A nanobody against ribosomal large subunit pseudouridine synthase C

The target was bacterial ribosomal large subunit pseudouridine synthase C, represented by this sequence: MLLVAKKRSALRALHEQLRLKTMQKDYLALVRGQWQSHCKAVQAPLLKNILQSGERVVRVSSEGKPSETRFKVEERFAFATLVKASPITGRTHQIRVHTLHAGHPIAFDDRYGDREFDRQLAPTGLKRLFLHAAALRFEHPGTGETLRIEAPMDDQLRHCLKQLRQQAQK

The starting nanobody was: EVQLVESGGGLVQPGGSLTLSCAASGFTFSDEIMAWYRQAPGKKRELVAFILSSGSPNYMDSVKGRFTISRDNAKNSVYLQMNSLRAEDTAVYYCAAFYNLAYDESWGQGTLVTVSS

The two are predicted to dock like this:
């Protein structure tokens, strides 16, 4: 890392923003069921534990730290909802645990998910966690202006949504 | 340098009331999350309440309806109004600040609250 930083001063400045955790992210998540329209935020405190295996496990707990994720419904399907998640804090597994806490686990989440929901989605070709970093806000390292970069979903995620839309029309 | 200074602790009877204060400096107070934790002898430190930059409060079940967290951004201060105090509320109470998108934290030295007859 150190030697590359000298040739990439802009990359170093961006890495510093990541290290200081000053970048802000919006995510798209496919969750089980119908997200409650009045639930615009989940503010449950989160506790991280590390298992003997080295695996990280997170839960809602009074021993945890303050956390907040804001949510907006993007699209509804017969048995799922696409939500935009905007974490205000950046705790480990925050969106995954906050959606579970709200009663709407994310599709194909191997730790916090729901096997029946995943089985219902298998015909769509989805095989991995449906949690996509859709937008990033940061300060331009050269000018200091606030920028927003958007990232498109990959083919697997787009195909899943296409299949769900077709099912909803039937 | 981030500094948090608690005050208002003391001895109070069961059923009584007490107000804790925390004065903050060294960061942009209005942008950040402030919290109260407590630690009873022989127990783990636990979250009591926190308040978002918007002023939205959150309470743990053990204190809902009895405690009120508030903030005064003009004074860079956060408060914990404690009513209907019980013996199990006896603890050292800590003010905490969570800043830089809540990745960083700082703690006060604590103020002792004793609820006893």
């Amino acid at each position: 890392m150190l030697l590359v930083a000298k040739k990439r001063s802009a990359l170093r400045a961006l890495h510093e923003q990541l290290r200081l955790k000053t970048m802000q992210k919006d995510y798209l998540a496919l969750v089980r069921g119908q997200w409650q329209s009045h639930c615009k935020a989940v503010q449950a405190p989160l506790l991280k534990n590390i298992l003997q295996s080295g695996e990280r496990v997170v839960r809602v707990s009074s021993e945890g730290k303050p956390s907040e994720t804001r949510f907006k419904v993007e699209e509804r399907f017969a048995f799922a909802t696409l939500v935009k998640a905007s974490p205000i804090t950046g705790r480990t597994h925050q969106i995954r645990v906050h959606t579970l806490h709200a009663g709407h686990p994310i599709a194909f989440d191997d730790r916090y998910g729901d096997r029946e929901f995943d089985r219902q989605l298998a015909p769509t070709g989805l095989k991995r966690l449906f949690l996509h970093a859709a937008a990033l806000r940061f300060e331009h390292p050269g000018t200091g202006e606030t920028l927003r970069i958007e990232a498109p979903m990959d083919d697997q995620l787009r195909h899943c949504l296409k299949q769900l839309r077709q099912q909803a029309q039937k | 340098e981030v500094q948090l200074v608690e005050s208002g602790g003391g001895l109070v009877q069961p059923g009584g009331s007490l107000t804790l204060s925390c004065a903050a400096s060294g960061f942009t107070f209005s942008d950040e999350i402030m919290a109260w934790y407590r630690q009873a002898p022989g127990k783990k430190r636990e979250l009591v309440a926190f308040i978002l930059s918007s002023g939205s409060p959150n309470y743990m079940d053990s204190v809902k309806g009895r405690f009120t967290i508030s903030r005064d951004n003009a004074k860079n201060s956060v408060y914990l109004q404690m009513n209907s105090l019980r013996a199990e509320d006896t603890a050292v109470y800590y003010c905490a600040a969570f800043y830089n998108l809540a990745y960083d934290e700082s703690w006060g030295q604590g103020t002792l609250v004793t609820v006893s007859s």

The site consisted mainly of target loops. The target's Pro66 lay against binder residues Ile33, Phe50 and Phe98, and its Lys65 paired with the binder's Glu105. Framework residues Tyr37 and Leu47 hydrogen-bonded to the target backbone at Gly64 and Ser62, respectively, while CDR3 reached toward target Lys21 and Thr89. Numbering is sequential along each chain and follows no antibody scheme. Nothing was measured: all structures and effects on binding were computed.

The first mutant was F98W+A102V. Phe98 had rested on target Lys65 and Pro66, while Ala102 touched Thr89 and made a backbone hydrogen bond to Arg91. The pair was predicted to destabilize the complex severely, so the starting design remained the current lead. No reliable binding geometry emerged, perhaps because one or both larger side chains lacked room.

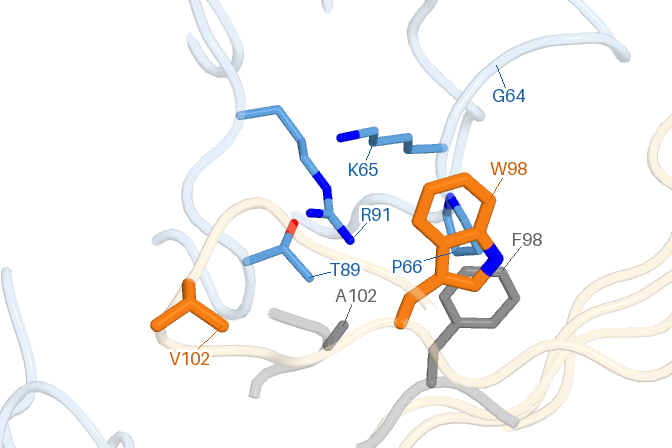
F98W+A102V near target Lys65, Pro66, Thr89 and Arg91, with old side chains gray, new ones orange and target residues blue. Dashes in these pictures mark polar contacts in a single prediction; the description keeps to bonds found in a majority of the models.

F98M+L101Q+Y103Q changed Phe98 again, together with Leu101, which touched target Lys21 and Thr22, and Tyr103, which touched Lys21 and Gly90. This mutant was predicted to bind better and became the current lead. Met98 kept only the Pro66 contact, Gln101 lay against Lys21 and Gly90, and Gln103 made a backbone hydrogen bond to Lys65. Elsewhere, binder Leu47 reached target Pro66, and Asn58 took over packing against target Gln43 from Phe50 and Leu52. Glutamine may have suited this polar surface, though no replacement was tested alone.

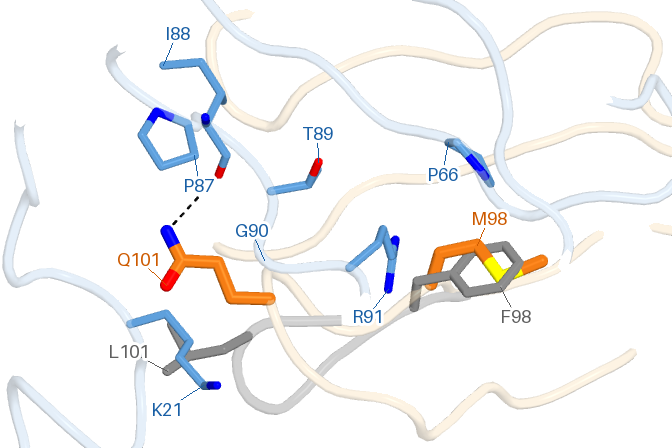
L101Q and F98M near target Lys21, Pro66 and Gly90, with the old binder laid onto the new pose.

In N58G+N100L, the outgoing Asn58 had hydrogen-bonded to target Gln43, whereas Asn100 only grazed Ile88 and Thr89. The change was expected to hurt badly and was dropped. The nanobody could not be placed with confidence. Glycine has no side chain to offer Gln43, which may have contributed.

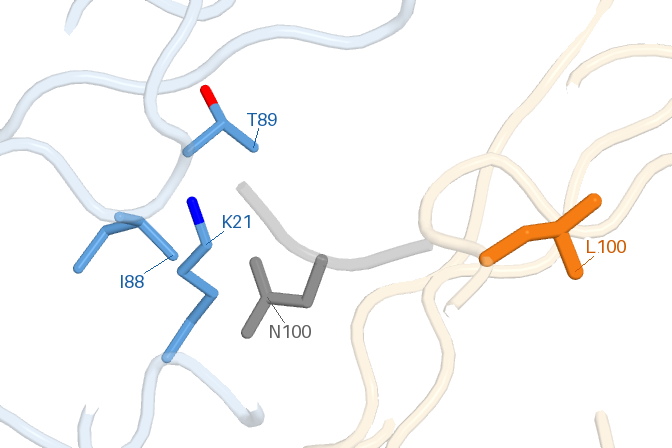
N100L near target Lys21, Ile88 and Thr89, with the mutant laid onto the earlier pose.

N58L+D104Q replaced the same partner of target Gln43, along with Asp104, which lay just within reach of Lys65. Predicted binding was far worse than for the current lead, and the pose was uncertain. Leucine is near asparagine in size but lacks its hydrogen-bonding amide, suggesting that position 58 needed polarity.

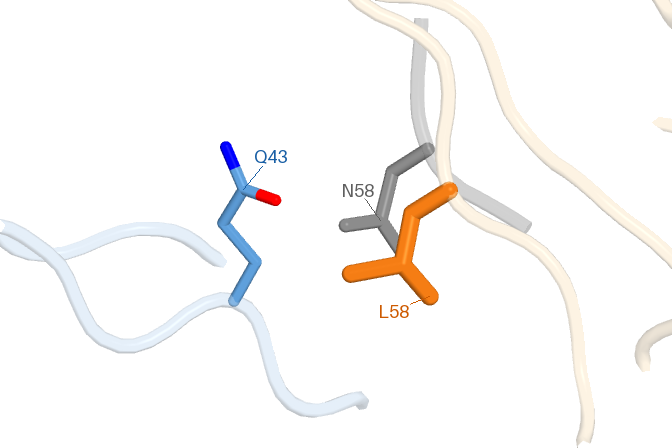
N58L beside target Gln43.

M98F+A102R altered Met98, which sat on target Pro66, and Ala102, by now only brushing Arg91. It was predicted to stabilize the complex, and both replacements were carried forward. The restored Phe98 covered Lys65 as well as Pro66, although binder Leu47 lost its Pro66 contact. Broader packing by the ring was a plausible reason. Arg102 found no lasting partner, so the contacts did not explain any part it played.

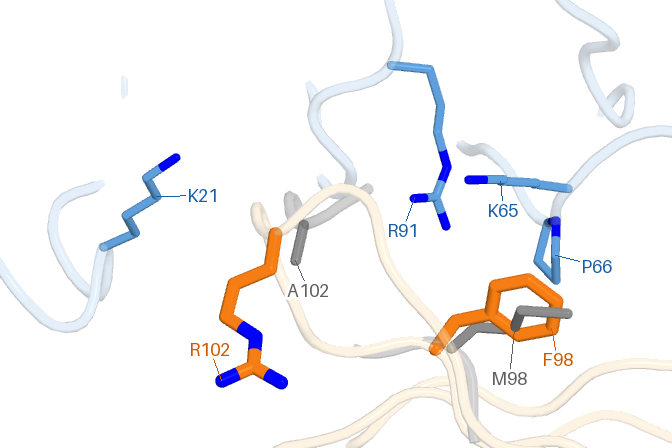
M98F+A102R with target Lys21, Lys65, Pro66 and Arg91.

Next came L52I+E105D. Leu52 had lain against target Ile88, and Glu105 had formed a salt bridge with Lys65. The pair was predicted to be harmful and was not kept. Ile52 merely skimmed target Glu68 and Arg70, and Asp105 scarcely reached Lys65. Both replacements preserved chemical class, but altered branching and a shorter acid apparently spoiled the fit.

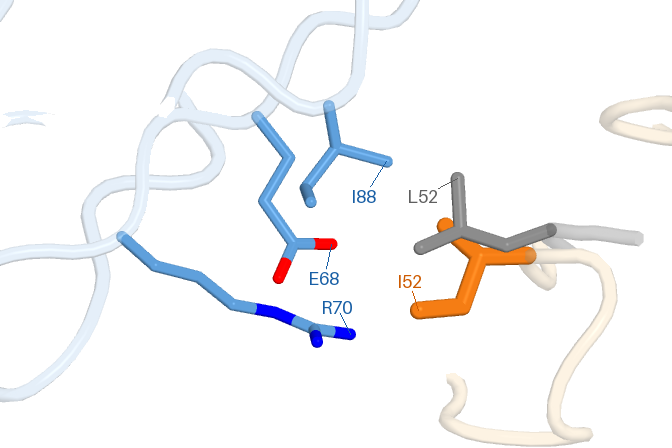
L52I with target Glu68, Arg70 and Ile88.

L52K+S56I exchanged the leucine beside target Ile88 and a serine at the fringe of Gln43. The mutant was predicted to bind much worse, leaving the current lead in place. It had no dependable pose. Lysine may have been a poor match for hydrophobic Ile88 and the target's nearby Arg70.

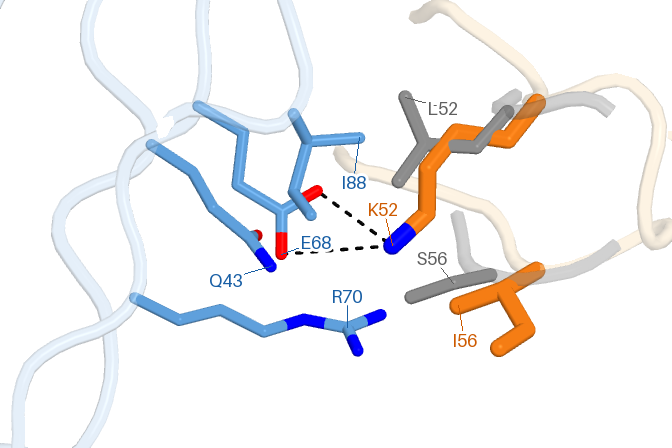
L52K+S56I with target Gln43, Glu68, Arg70 and Ile88.

In I33L+Q103D, the old Ile33 had touched target Pro66, and Gln103 had made its backbone hydrogen bond to Lys65. The combination was expected to help, and it became the current lead. Asp103 formed salt bridges with target Lys48 and Lys65, while Leu33 stayed on Pro66 and binder Leu47 returned to it. An acid between two lysines offered a likely explanation, possibly aided by better packing around the proline.

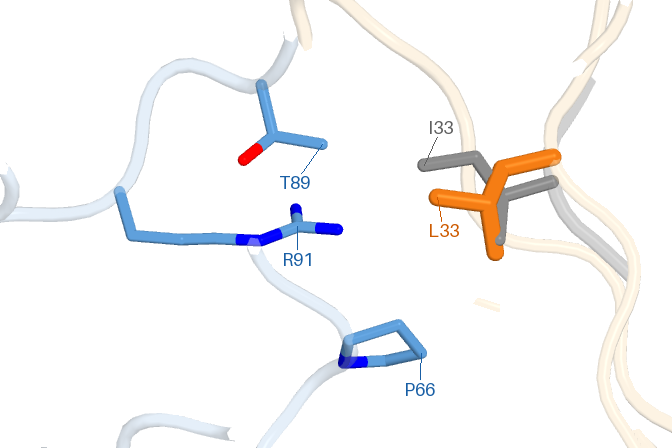
I33L with target Pro66, Thr89 and Arg91.

S56T+N58D+F98Y involved Ser56, marginally in contact with target Arg70; Asn58, now hydrogen-bonded to Gln43 and Glu68; and Phe98, over Lys65 and Pro66. It was predicted to be very harmful and was set aside. Thr56 had no persistent contact, Tyr98 kept the ring's packing, and binder Asp31 even gained a salt bridge to target Arg19. Asp58 still bonded to Gln43 but brought its negative charge close to Glu68. That repulsion may have outweighed the gain, though a cost from the tyrosine hydroxyl could not be excluded.

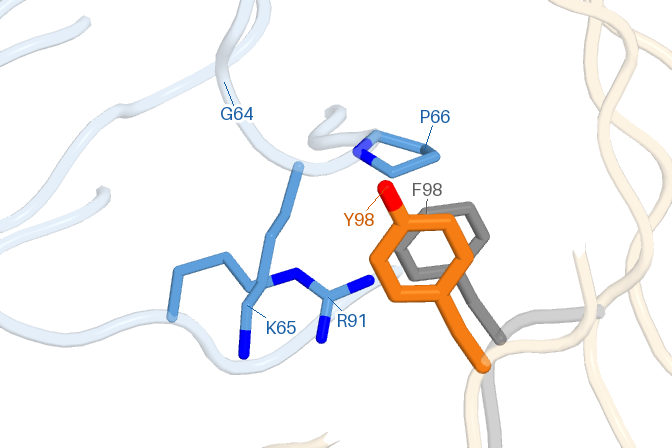
F98Y with target Gly64, Lys65, Pro66 and Arg91.

F50L+F98T+E105L replaced both rings on target Pro66 and the glutamate paired with Lys65. A large destabilization was predicted, and the current lead stood. No trustworthy complex was obtained, plausibly because aromatic packing and a charge pair were removed together.

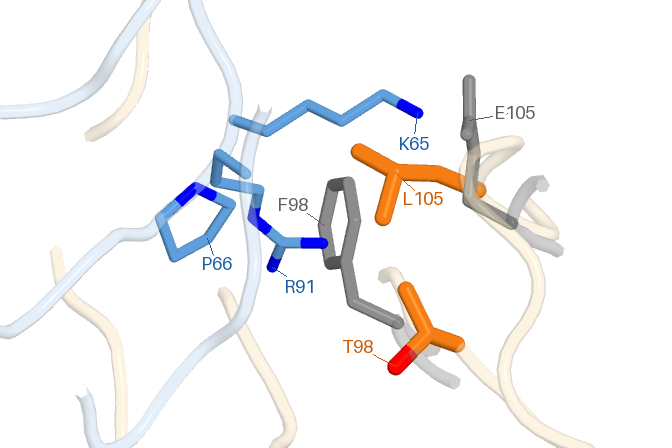
F98T and E105L near target Lys65, Pro66 and Arg91, with the mutant laid onto the earlier pose.

L33I+D103F changed the leucine on target Pro66 and the aspartate bridging Lys48 and Lys65. It was predicted to bind far worse and was discarded. Ile33 still touched Pro66, but binder Leu47 no longer did, and Phe103 made only glancing contact with Lys65. The lost salt bridges were the likeliest cause, although positions 33 and 103 had again changed together.

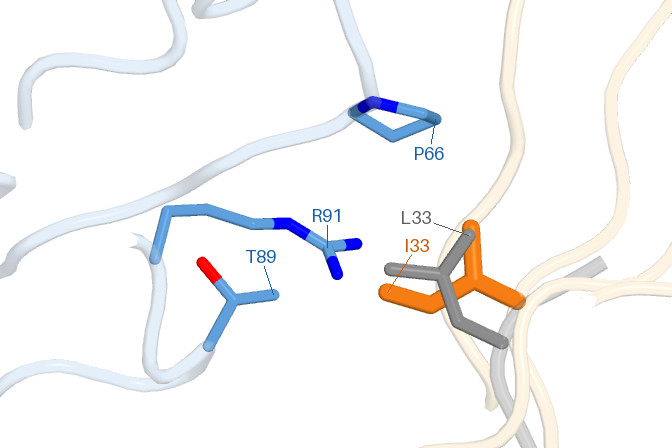
L33I with target Pro66, Thr89 and Arg91.

A35V+S56G altered two light contacts, those of Ala35 with target Pro66 and of Ser56 with Arg70. These replacements were expected to hurt greatly, and neither was retained. With no clear pose, the cause stayed open: valine might have crowded the proline, or glycine might have loosened CDR2.

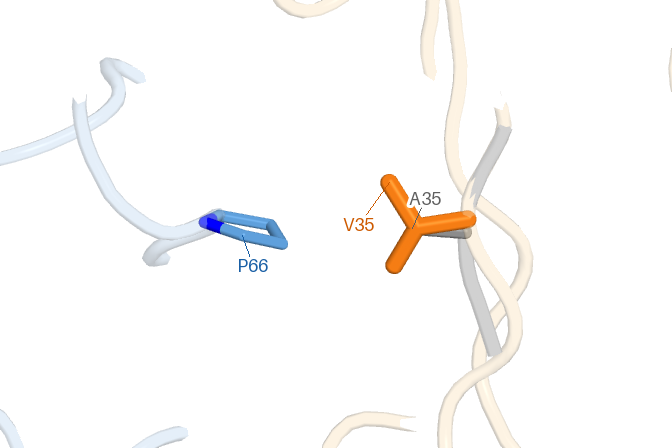
A35V beside target Pro66.

In F50E+S53D, Phe50 had lain against target Pro66, while Ser53 had no regular partner. The mutant was predicted to be far less stable as a complex than the current lead, and its placement was unreliable. Putting a carboxylate where a ring had covered proline was probably costly, especially near the target's acidic Glu68.

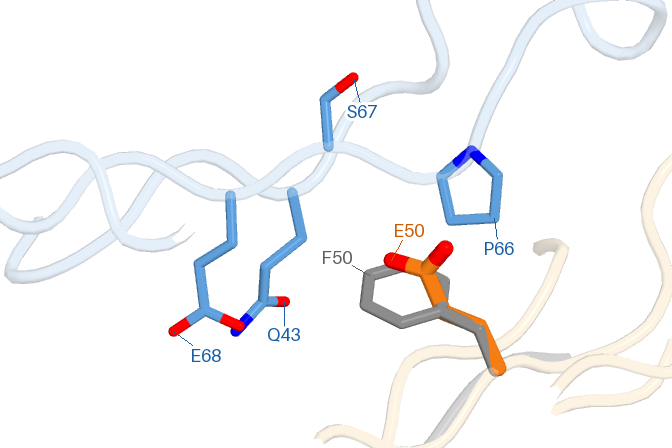
F50E near target Gln43, Pro66 and Glu68, with the mutant laid onto the earlier pose.

A35W+Q101Y changed the alanine at the edge of target Pro66 and also Gln101, which by now nestled against Leu18 and Arg19 and hydrogen-bonded to their backbone. The pair was predicted to be highly harmful and was rejected. No convincing pose was found. As with valine, position 35 may have lacked room, and tyrosine may not have reproduced the glutamine's bonds.

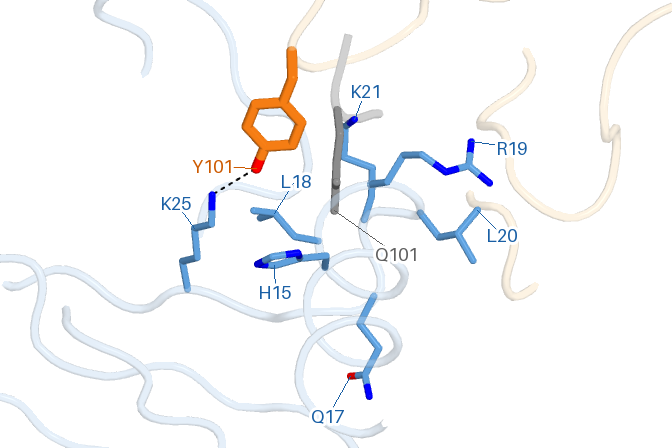
Q101Y with target Gln17, Leu18, Arg19 and Lys21.

S54Y+S56F+F98V replaced Ser54, which had no stable contact, Ser56, which grazed target Arg70, and the phenylalanine over Lys65 and Pro66. Much worse binding was predicted, so the current lead was unchanged. The geometry was again unresolved. Valine may have been too short to stand in for the ring, and the added bulk in CDR2 may also have interfered.

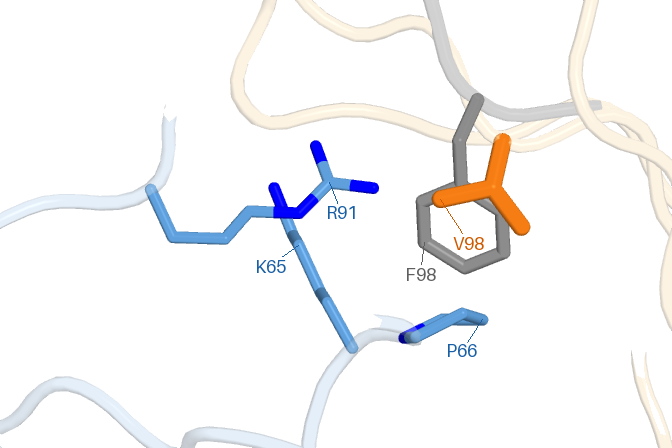
F98V with target Lys65, Pro66 and Arg91.

In N100H+Q101H+E105Q, Asn100 had touched target Lys21, Gln101 had held the backbone of Leu18 and Arg19, and Glu105 had paired with Lys65. The set was predicted to be roughly harmless, but brought no clear gain and was not adopted. His100 contacted target Leu20 and Lys21, His101 had no consistent partner, and Gln105 only brushed Lys65. Binder Asp103 added a backbone hydrogen bond to Lys65. The new contacts may have offset the lost ones.

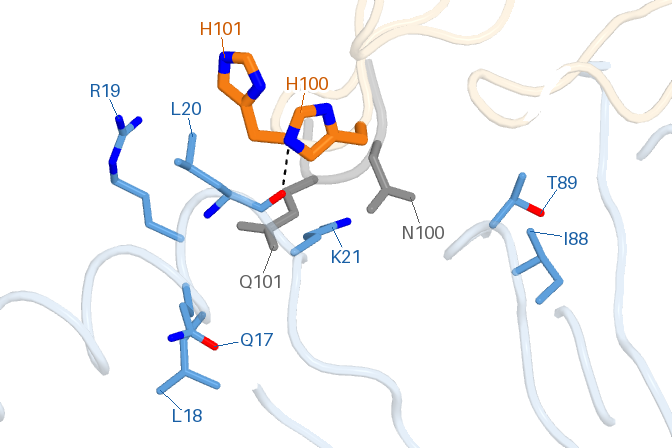
Q101H and N100H with target Leu18, Arg19, Leu20 and Lys21.

The best design overall was the lead established by I33L+Q103D, which differed from the start by I33L+L101Q+A102R+Y103D. It was predicted to bind far better than the starting nanobody, with a confidently modelled interface. Its sequence was: EVQLVESGGGLVQPGGSLTLSCAASGFTFSDELMAWYRQAPGKKRELVAFILSSGSPNYMDSVKGRFTISRDNAKNSVYLQMNSLRAEDTAVYYCAAFYNQRDDESWGQGTLVTVSS

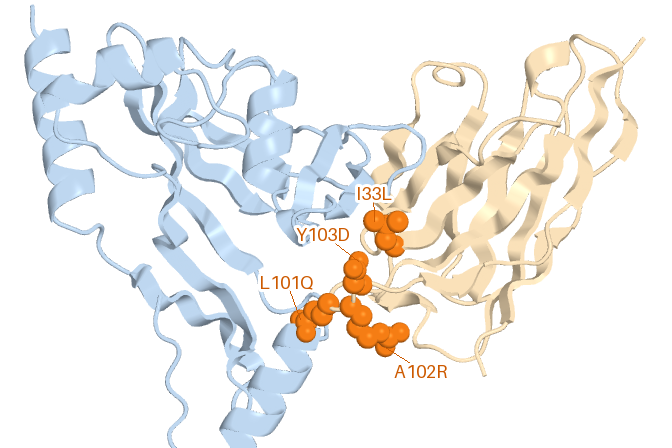
The whole final complex, with the target pale blue, the binder pale orange and side chains that differ from the start as orange spheres.

The predictions favored a hydrophobic cradle around target Pro66, built from binder Leu33, Leu47, Phe50 and Phe98, beside framework hydrogen bonds to the same loop. They also favored acids facing the target's lysines, particularly Asp103 between Lys48 and Lys65. Binder position 58 did best with a neutral amide for target Gln43 and Glu68, and position 52 with leucine against Ile88. The binder's Gln101 and Glu105 supplied further polar contacts but were replaceable in one combination. Because every mutant carried several replacements, these preferences remain inferences. On that footing, the predictions argued against acids at binder positions 50 and 58, lysine at 52, anything bulkier than alanine at 35, an aromatic ring at 103, and either short branched side chains or rings larger than phenylalanine's at 98.